Antibody edits against an IrrE N-terminal-like protein

A tryptophan stands out in the largely helical site considered here, on an IrrE N-terminal-like domain-containing protein from Streptosporangium. The binder is an antibody Fv. All structures and effects on binding come from a computer model's assessment of the interface, and none is measured.

Target sequence: MRLPVQDGGWDRSPGVYDPVARRIGVGTVPSPSVSVCGHELGHACDHMDGFPSRAQLWAGLHRQCADHLASPYREDAGELFAECFACVLTRRVTRLIRLLGDEARAEGVYHWLSGRYGIG

Starting antibody: VH: QVQLQESGGGLVQPRGSLKLSCAASGFTFKSSIMNWVRQAPGKGLEWVARIDTKSKNYATYYADSVRDRFTISRDDSQSMLYLQMNNLKTEDTGIYYCVRGNALMGFDYWGQGTTLTVSS VL: DIQLTQSPSSLAVSAGEKVTMNCKSSQNLLDSDYKLSALAWYRQKPGQSPKLLIYWASNRDSGVPDRFTGSGSGTDFTLTISSVQAEDLAVYYCKQSNKGNTFGGGTKLEIK

Predicted structure:
């Protein structure tokens, strides 16, 4: 798993990285959303904000997570955005970590969404 | 809401030791990558050290200028970040900032800083 | 090691003028996943801690006014302030995070 770039783009840490997060859907959110209403609000915010889910930042995040993600999040960055939004809105940090497969990545996304949309 | 409060700075003689502390609140400290950044008087910014989360086995990284003299550590139960500084040199003089790492945005929150003076 | 060179080292302008400052990296900062350059801009007002302005070369942090624009890719980056205001008096630092963390030397902006 690659280290986050914006906090220092180090090569993969030798010795102790978590192969479990790469092997099986560790951090994978179950099929139902943590909040159907929160998920749909996420889609609405994505649309009204000009689809940040399709912009290079979120496209990069989606690529970085790809091996960890389950359907529908692997195939659709908009679904990933909406579910991250729902997790932040409902303050489900543990579920966000499971969804994204990395604790620091989840915290970064949490703060990004909180700062941009005033949720969380 | 987010707060980072550094303490423990002071006047120290060369080859002395000092330990800085940073108290964090208003965010999930245990899930955040944490850093120290310093600034010599009238000079620019220099990254000093980074410590990752428990999920990365608290991996640490240091600038070459402080390697083997400084030790970054954290106490997640108390939301505290530390910097143990040994064998201090006059060039270590400056303001030391506690800095939150964000995987998407980089150094997104900075404390007020604490001043270290290394002087004969 | 990656070095960042900022220019000019200082400048003074009148309020309302356009300001352009540059950051040059000794190595390409493009990230293969994000396809964006790992370059950020920070502002440090007198007596204050640095504040994030721009990340990934061109993304404004929340609450940063539209007059601040980051641009460039690879090795050459620019911060532009389209209509400088008195509160923009500060030192501006670029930072790379592609390999470790390195700050540029800063550009000091003064308002006449």

Antibody residues are marked HC (heavy chain) or LC (light chain) and numbered sequentially along each chain; unmarked residues belong to the target. Each design is compared with the parent sequence, the best so far.

Design 1. Should HC phenylalanine 27 to tyrosine with HC leucine 104 to tyrosine be considered a gain-of-binding variant? HC Phe27 grazes Glu107 and His111, while HC Leu104, in CDR-H3, rests against Gly108, Val109 and Trp112. Result: No, predicted binding falls sharply, and no reliable complex emerges. A tyrosine may overfill the leucine's space, though either edit could be responsible.

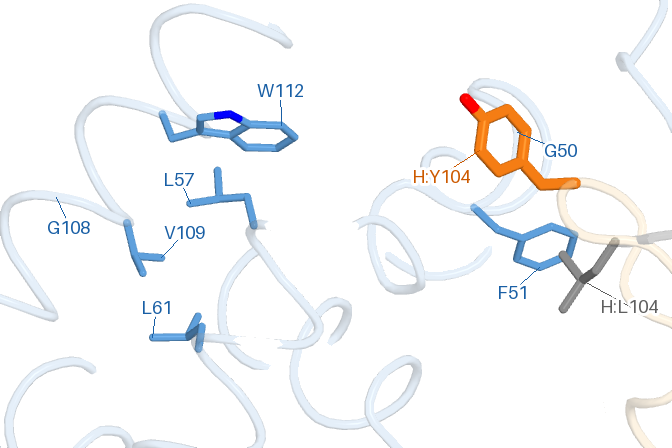
HC leucine 104 to tyrosine near Gly108, Val109 and Trp112, with the old side chain gray, the new one orange and target residues blue. Here and below, any dashes link polar atoms that lie close in one sampled model; the discussion ignores those that don't recur across predictions.

Design 2. Do HC alanine 103 to leucine and LC serine 32 to valine leave binding intact? HC Ala103 brushes Gln6, Ala104, Arg105 and Gly108; LC Ser32 has no lasting contact. Result: No, they severely impair modelled binding, leaving the antibody's placement uncertain. Crowding by the leucine is plausible but untested alone.

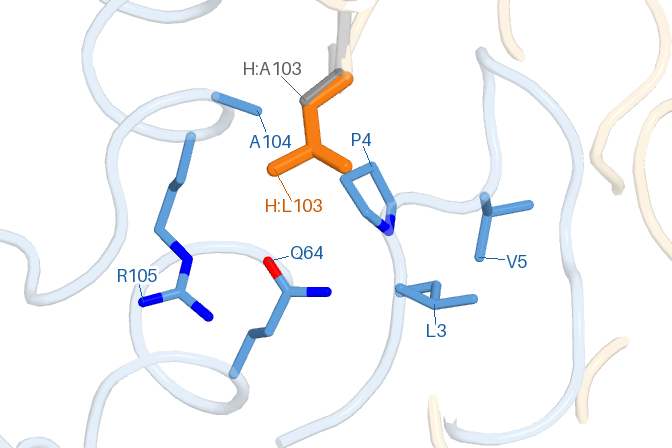
HC alanine 103 to leucine, overlaid on the parent pose near Ala104 and Arg105.

Design 3. Do LC lysine 35 to arginine and LC leucine 36 to valine strengthen binding? In CDR-L1, the lysine lies against the similarly charged Arg63, and the leucine touches Gln56. Result: No, predicted binding gets much weaker, without a dependable pose. Arginine retains the unfavorable charge and valine has less reach, but their effects cannot be separated.

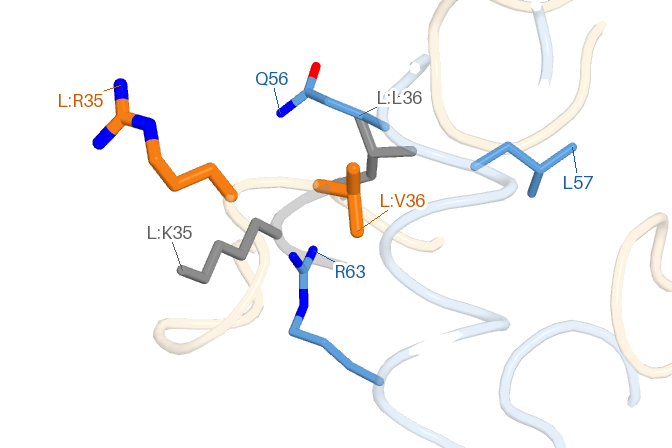
LC lysine 35 to arginine and LC leucine 36 to valine, overlaid on the parent pose beside Gln56, Leu57 and Arg63.

Design 4. Does HC threonine 28 to arginine represent an improvement in binding? This CDR-H1 threonine only skims Glu107. Result: Yes, a predicted improvement, and this becomes the parent sequence. The antibody repositions, and HC Arg28 forms a salt bridge with Glu107 while contacting Val93 and Tyr110. Its length and positive charge probably let it engage surface that threonine cannot.

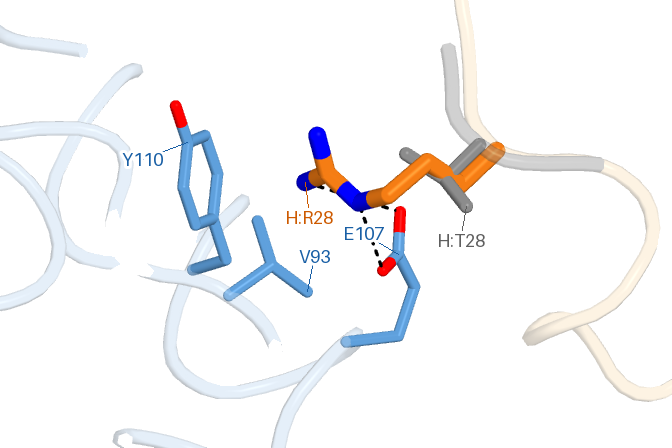
HC threonine 28 to arginine with Val93, Glu107 and Tyr110.

Design 5. Should HC serine 31 to phenylalanine with LC aspartate 33 to isoleucine count as a gain-of-binding variant? HC Ser31 hydrogen-bonds to Glu103 and touches Glu107; LC Asp33 meets Gln64 and makes a backbone hydrogen bond with Arg63. Result: Yes, it gains predicted binding, and both edits join the parent sequence. HC Phe31 reaches Val93 and Ile97 as well as both glutamates, and HC Thr53 now hydrogen-bonds to Glu103. LC Ile33 keeps its predecessor's contacts and also leans on Arg63. Added nonpolar burial may explain the gain, though neither edit earns sole credit.

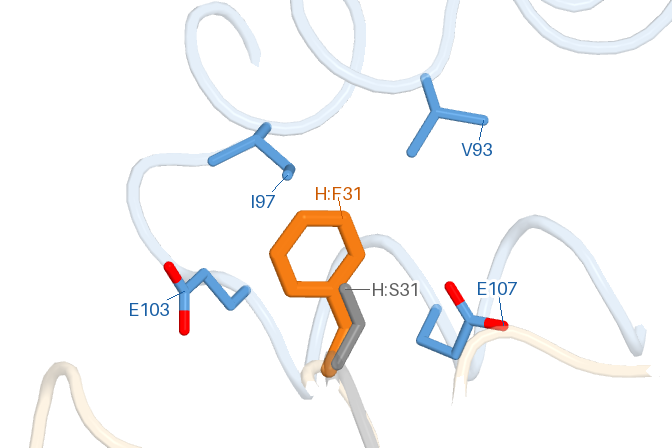
HC serine 31 to phenylalanine among Val93, Ile97, Glu103 and Glu107.

Design 6. Does HC arginine 100 to glutamine leave binding intact? This CDR-H3 arginine lies against His111 and hydrogen-bonds to it. Result: No, computed binding is badly impaired, with no convincing complex. Glutamine can hydrogen-bond too, so arginine's reach, charge or role in shaping the loop probably matters.

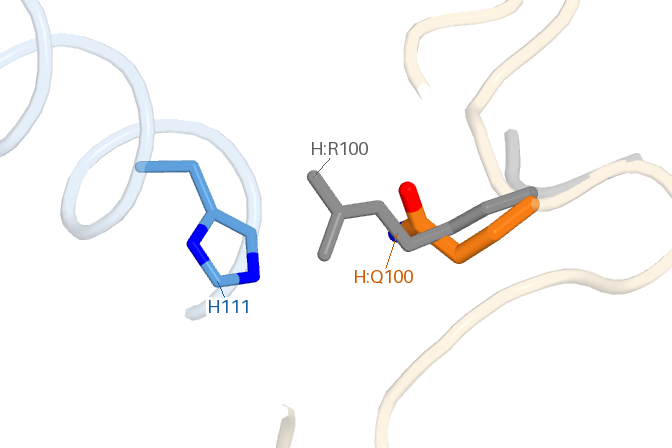
HC arginine 100 to glutamine, overlaid on the parent pose beside His111.

Design 7. Do HC phenylalanine 31 to methionine and LC lysine 35 to isoleucine strengthen binding? HC Phe31 covers Val93, Ile97, Glu103 and Glu107; LC Lys35 touches Arg63 and has a backbone hydrogen bond with Gln56. Result: No, binding is predicted to weaken. Methionine reaches the same residues, but isoleucine loses Arg63. HC Thr53 and HC Ser55 lose their hydrogen bonds to Glu103, although HC Arg28 gains a backbone bond with Glu107. The lost contacts may outweigh any relief of charge repulsion.

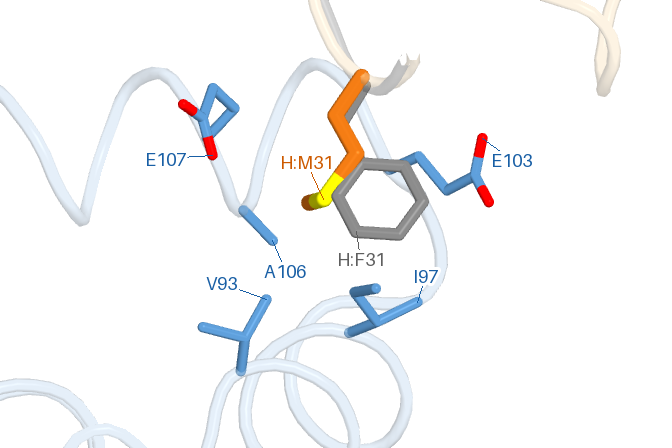
HC phenylalanine 31 to methionine among Val93, Ile97, Glu103 and Glu107.

Design 8. Is LC isoleucine 33 to glutamine an improvement? The isoleucine contacts Arg63 and Gln64, with a backbone hydrogen bond to the former. Result: No; modelled binding is neither better nor worse, and the parent sequence stays. Glutamine preserves these contacts, suggesting that the position does not need a hydrophobic side chain.

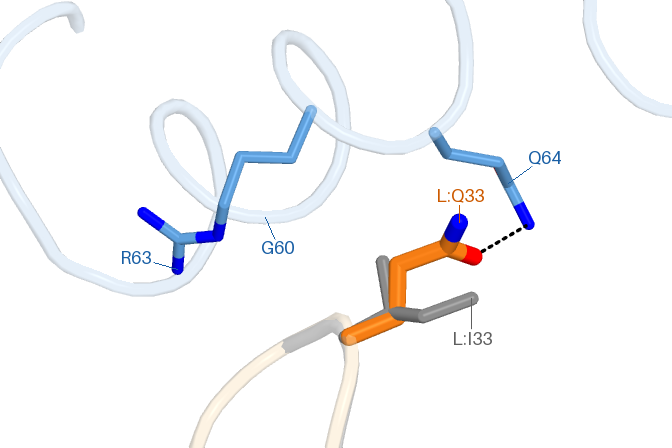
LC isoleucine 33 to glutamine beside Gly60, Arg63 and Gln64.

Design 9. Should HC serine 55 to lysine with LC tyrosine 55 to lysine be considered a gain-of-binding variant? The CDR-H2 serine hydrogen-bonds to Glu103, the framework tyrosine to Trp112. Result: No, it loses much predicted binding, and the model cannot settle on a pose. Lysine might seem to suit Glu103, but it may be too long there, or the other lysine may sit poorly beside Trp112.

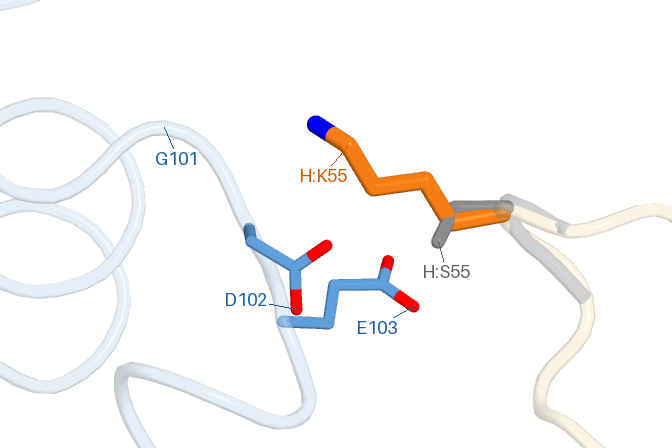
HC serine 55 to lysine, overlaid on the parent pose near Asp102 and Glu103.

Design 10. Does HC asparagine 102 to isoleucine leave binding intact? This CDR-H3 asparagine sits against Gly108. Result: No, predicted binding suffers greatly, and no trustworthy arrangement appears. Glycine lets a partner approach the helix closely, so a branched, nonpolar side chain may clash there or distort the loop.

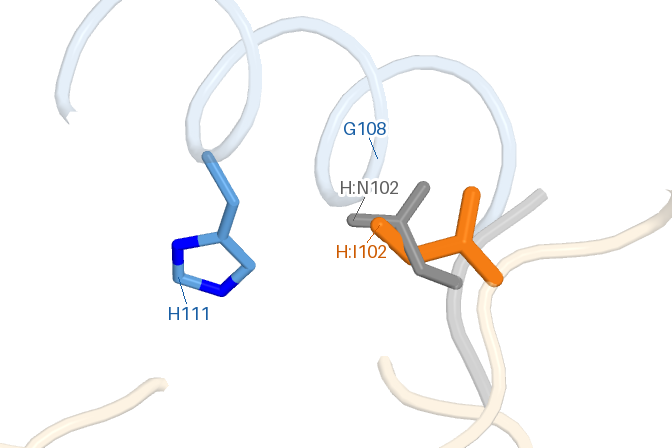
HC asparagine 102 to isoleucine, overlaid on the parent pose by Gly108 and His111.

Design 11. Do HC lysine 56 to glycine and LC tyrosine 34 to leucine strengthen binding? HC Lys56 forms a salt bridge with Asp102. LC Tyr34 spans Leu57, Gly60, Leu61 and Gln64, hydrogen-bonding to Gln64 and, through backbone, to Arg63. Result: No, computed binding gets far weaker, with no credible docking. Removing a charge pair and an aromatic ring together probably costs support on both chains.

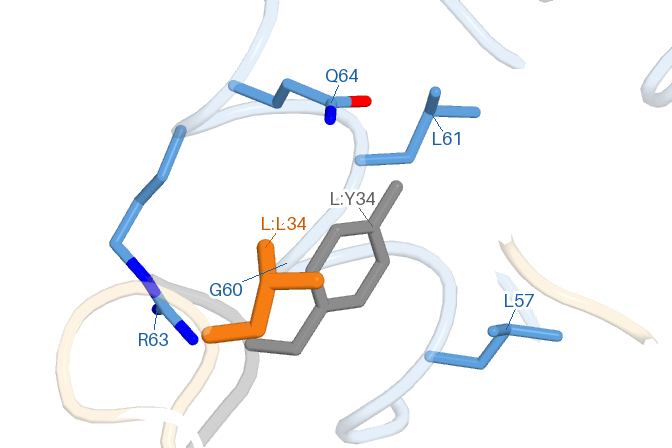
LC tyrosine 34 to leucine, overlaid on the parent pose among Leu57, Gly60, Leu61 and Gln64.

Design 12. Do LC tyrosine 34 to phenylalanine and LC serine 62 to lysine represent an improvement? The tyrosine covers the patch around Gly60 and bonds to Gln64; the serine hydrogen-bonds to Gly115's backbone. Result: No; predicted binding is about level, so neither edit is kept. Both of those hydrogen bonds disappear, but the ring keeps its neighbors and lysine still touches Gly115. The antibody moves, and HC Arg28 adds a backbone bond with Glu107. The ring seems to matter more than its hydroxyl.

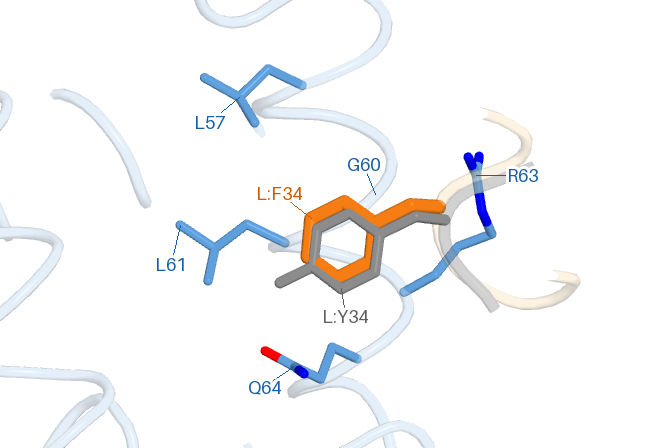
LC tyrosine 34 to phenylalanine near Leu57, Gly60, Leu61 and Gln64, with the parent antibody overlaid on the new pose.

Design 13. Is HC threonine 53 to serine with LC tyrosine 55 to phenylalanine a gain-of-binding variant? Their original hydroxyls bond to Glu103 and Trp112, respectively. Result: No, the predicted effect is neutral, and the parent sequence stands. Serine keeps its bond, while phenylalanine trades the Trp112 bond for contact with Leu57. HC Ala103 gains contact with Ala104, and HC Leu104 with Gly108, perhaps compensating.

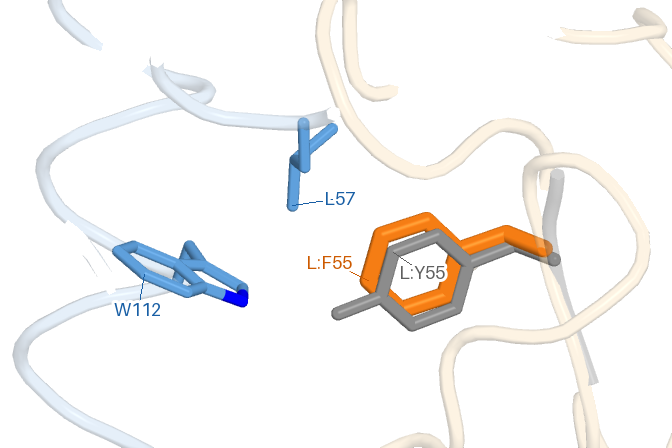
LC tyrosine 55 to phenylalanine with Leu57 and Trp112.

Design 14. Does LC lysine 35 to histidine leave binding intact? The lysine makes a backbone bond with Gln56 and puts its positive charge beside Arg63. Result: Yes, modelled binding is essentially untouched, and the edit is not retained. Histidine keeps both partners and adds a hydrogen bond to Arg63. The absence of a gain suggests that the neighboring charges cost little.

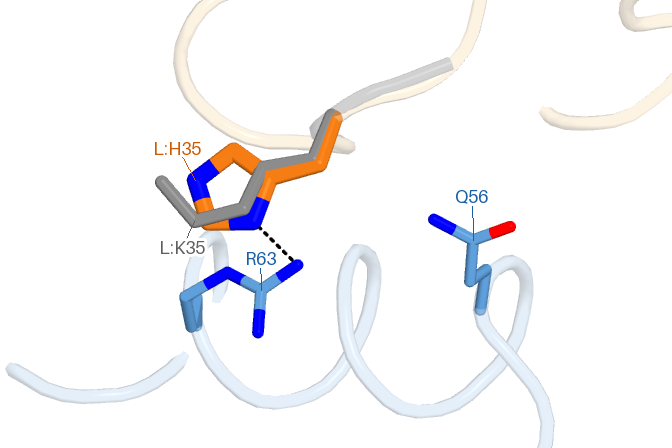
LC lysine 35 to histidine beside Gln56 and Arg63.

Design 15. Do HC threonine 53 to isoleucine and LC tyrosine 34 to proline strengthen binding? The threonine bonds to Glu103, and the tyrosine lies along the helix from Leu57 to Gln64. Result: No, predicted binding weakens drastically. The antibody is displaced: isoleucine finds no stable partner, proline merely grazes Leu41, and HC contacts with Val93, Ala104 and Val109 vanish. Loss of the hydroxyl, loss of the ring or a proline-distorted loop could each contribute.

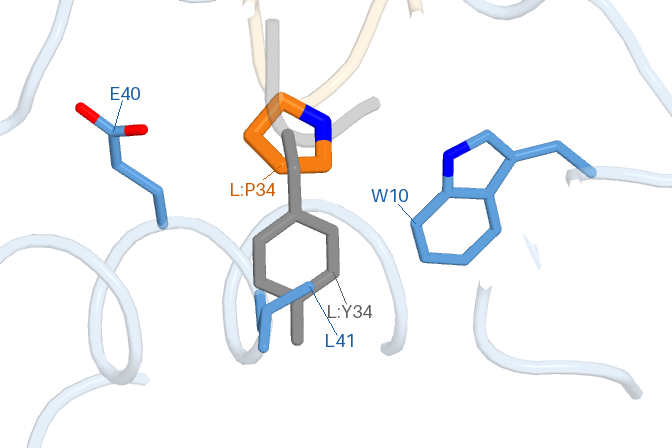
LC tyrosine 34 to proline with Trp10, Glu40 and Leu41, the parent antibody overlaid on the new pose.

Design 16. Does LC tyrosine 34 to leucine, alone, represent an improvement? The ring contacts Leu57, Gly60, Leu61 and Gln64. Result: No, a predicted regression. Leucine still touches Gly60 and Gln64 but loses Leu57, Leu61 and the Gln64 hydrogen bond; HC Thr53 also releases Glu103. Given phenylalanine's showing in design 12, reduced coverage is the likely cause. The steeper fall in design 11 suggests that HC Lys56 matters too.

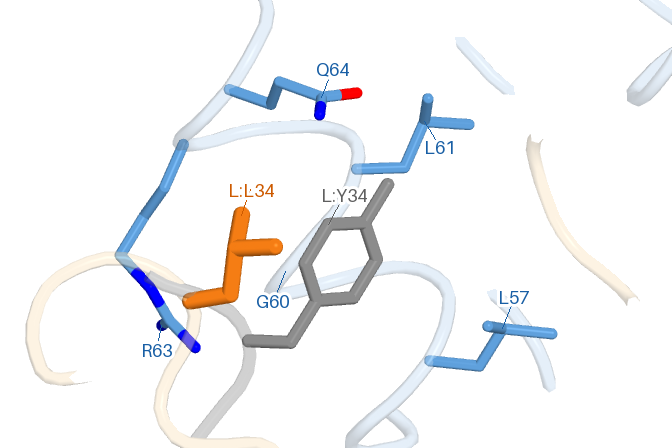
LC tyrosine 34 to leucine among Leu57, Gly60, Leu61, Arg63 and Gln64.

The best overall is design 5, carrying HC threonine 28 to arginine, HC serine 31 to phenylalanine and LC aspartate 33 to isoleucine. It is predicted to bind far better than the starting antibody, with a confidently modelled interface.

Final antibody: VH: QVQLQESGGGLVQPRGSLKLSCAASGFRFKFSIMNWVRQAPGKGLEWVARIDTKSKNYATYYADSVRDRFTISRDDSQSMLYLQMNNLKTEDTGIYYCVRGNALMGFDYWGQGTTLTVSS VL: DIQLTQSPSSLAVSAGEKVTMNCKSSQNLLDSIYKLSALAWYRQKPGQSPKLLIYWASNRDSGVPDRFTGSGSGTDFTLTISSVQAEDLAVYYCKQSNKGNTFGGGTKLEIK

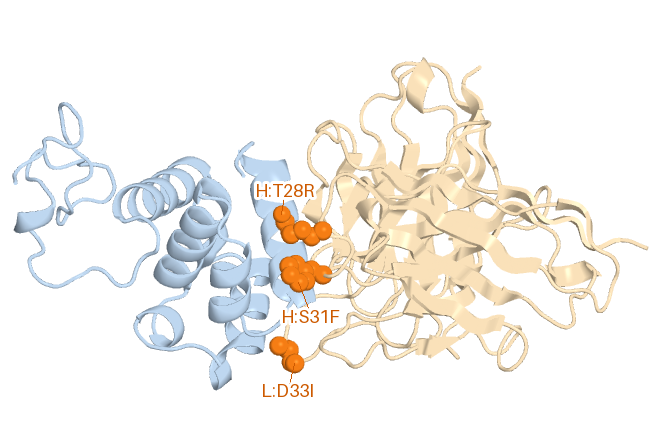
The whole final complex, target pale blue and antibody pale orange, with side chains that differ from the start as orange spheres.

For this target, the predictions favor a long cation at HC 28 for Glu107 and an aromatic ring at LC 34 over Leu57, Gly60 and Leu61. With less certainty, they favor phenylalanine at HC 31 against Val93 and Ile97, small hydroxyl side chains at HC 53 and HC 55 for Glu103, and HC Lys56 for Asp102. They also favor preserving CDR-H3, with HC Arg100 at His111, HC Asn102 at Gly108 and HC Leu104 against Val109 and Trp112. There is some latitude beside Arg63, where LC 33 accepts glutamine and LC 35 histidine, and phenylalanine appears tolerable at LC 34 and LC 55. The edits to avoid are shortening HC Arg100, putting isoleucine against Gly108 and removing the LC 34 ring. Judging only from paired edits, extra bulk at HC 103 or HC 104 and lysine at either position 55 also look risky.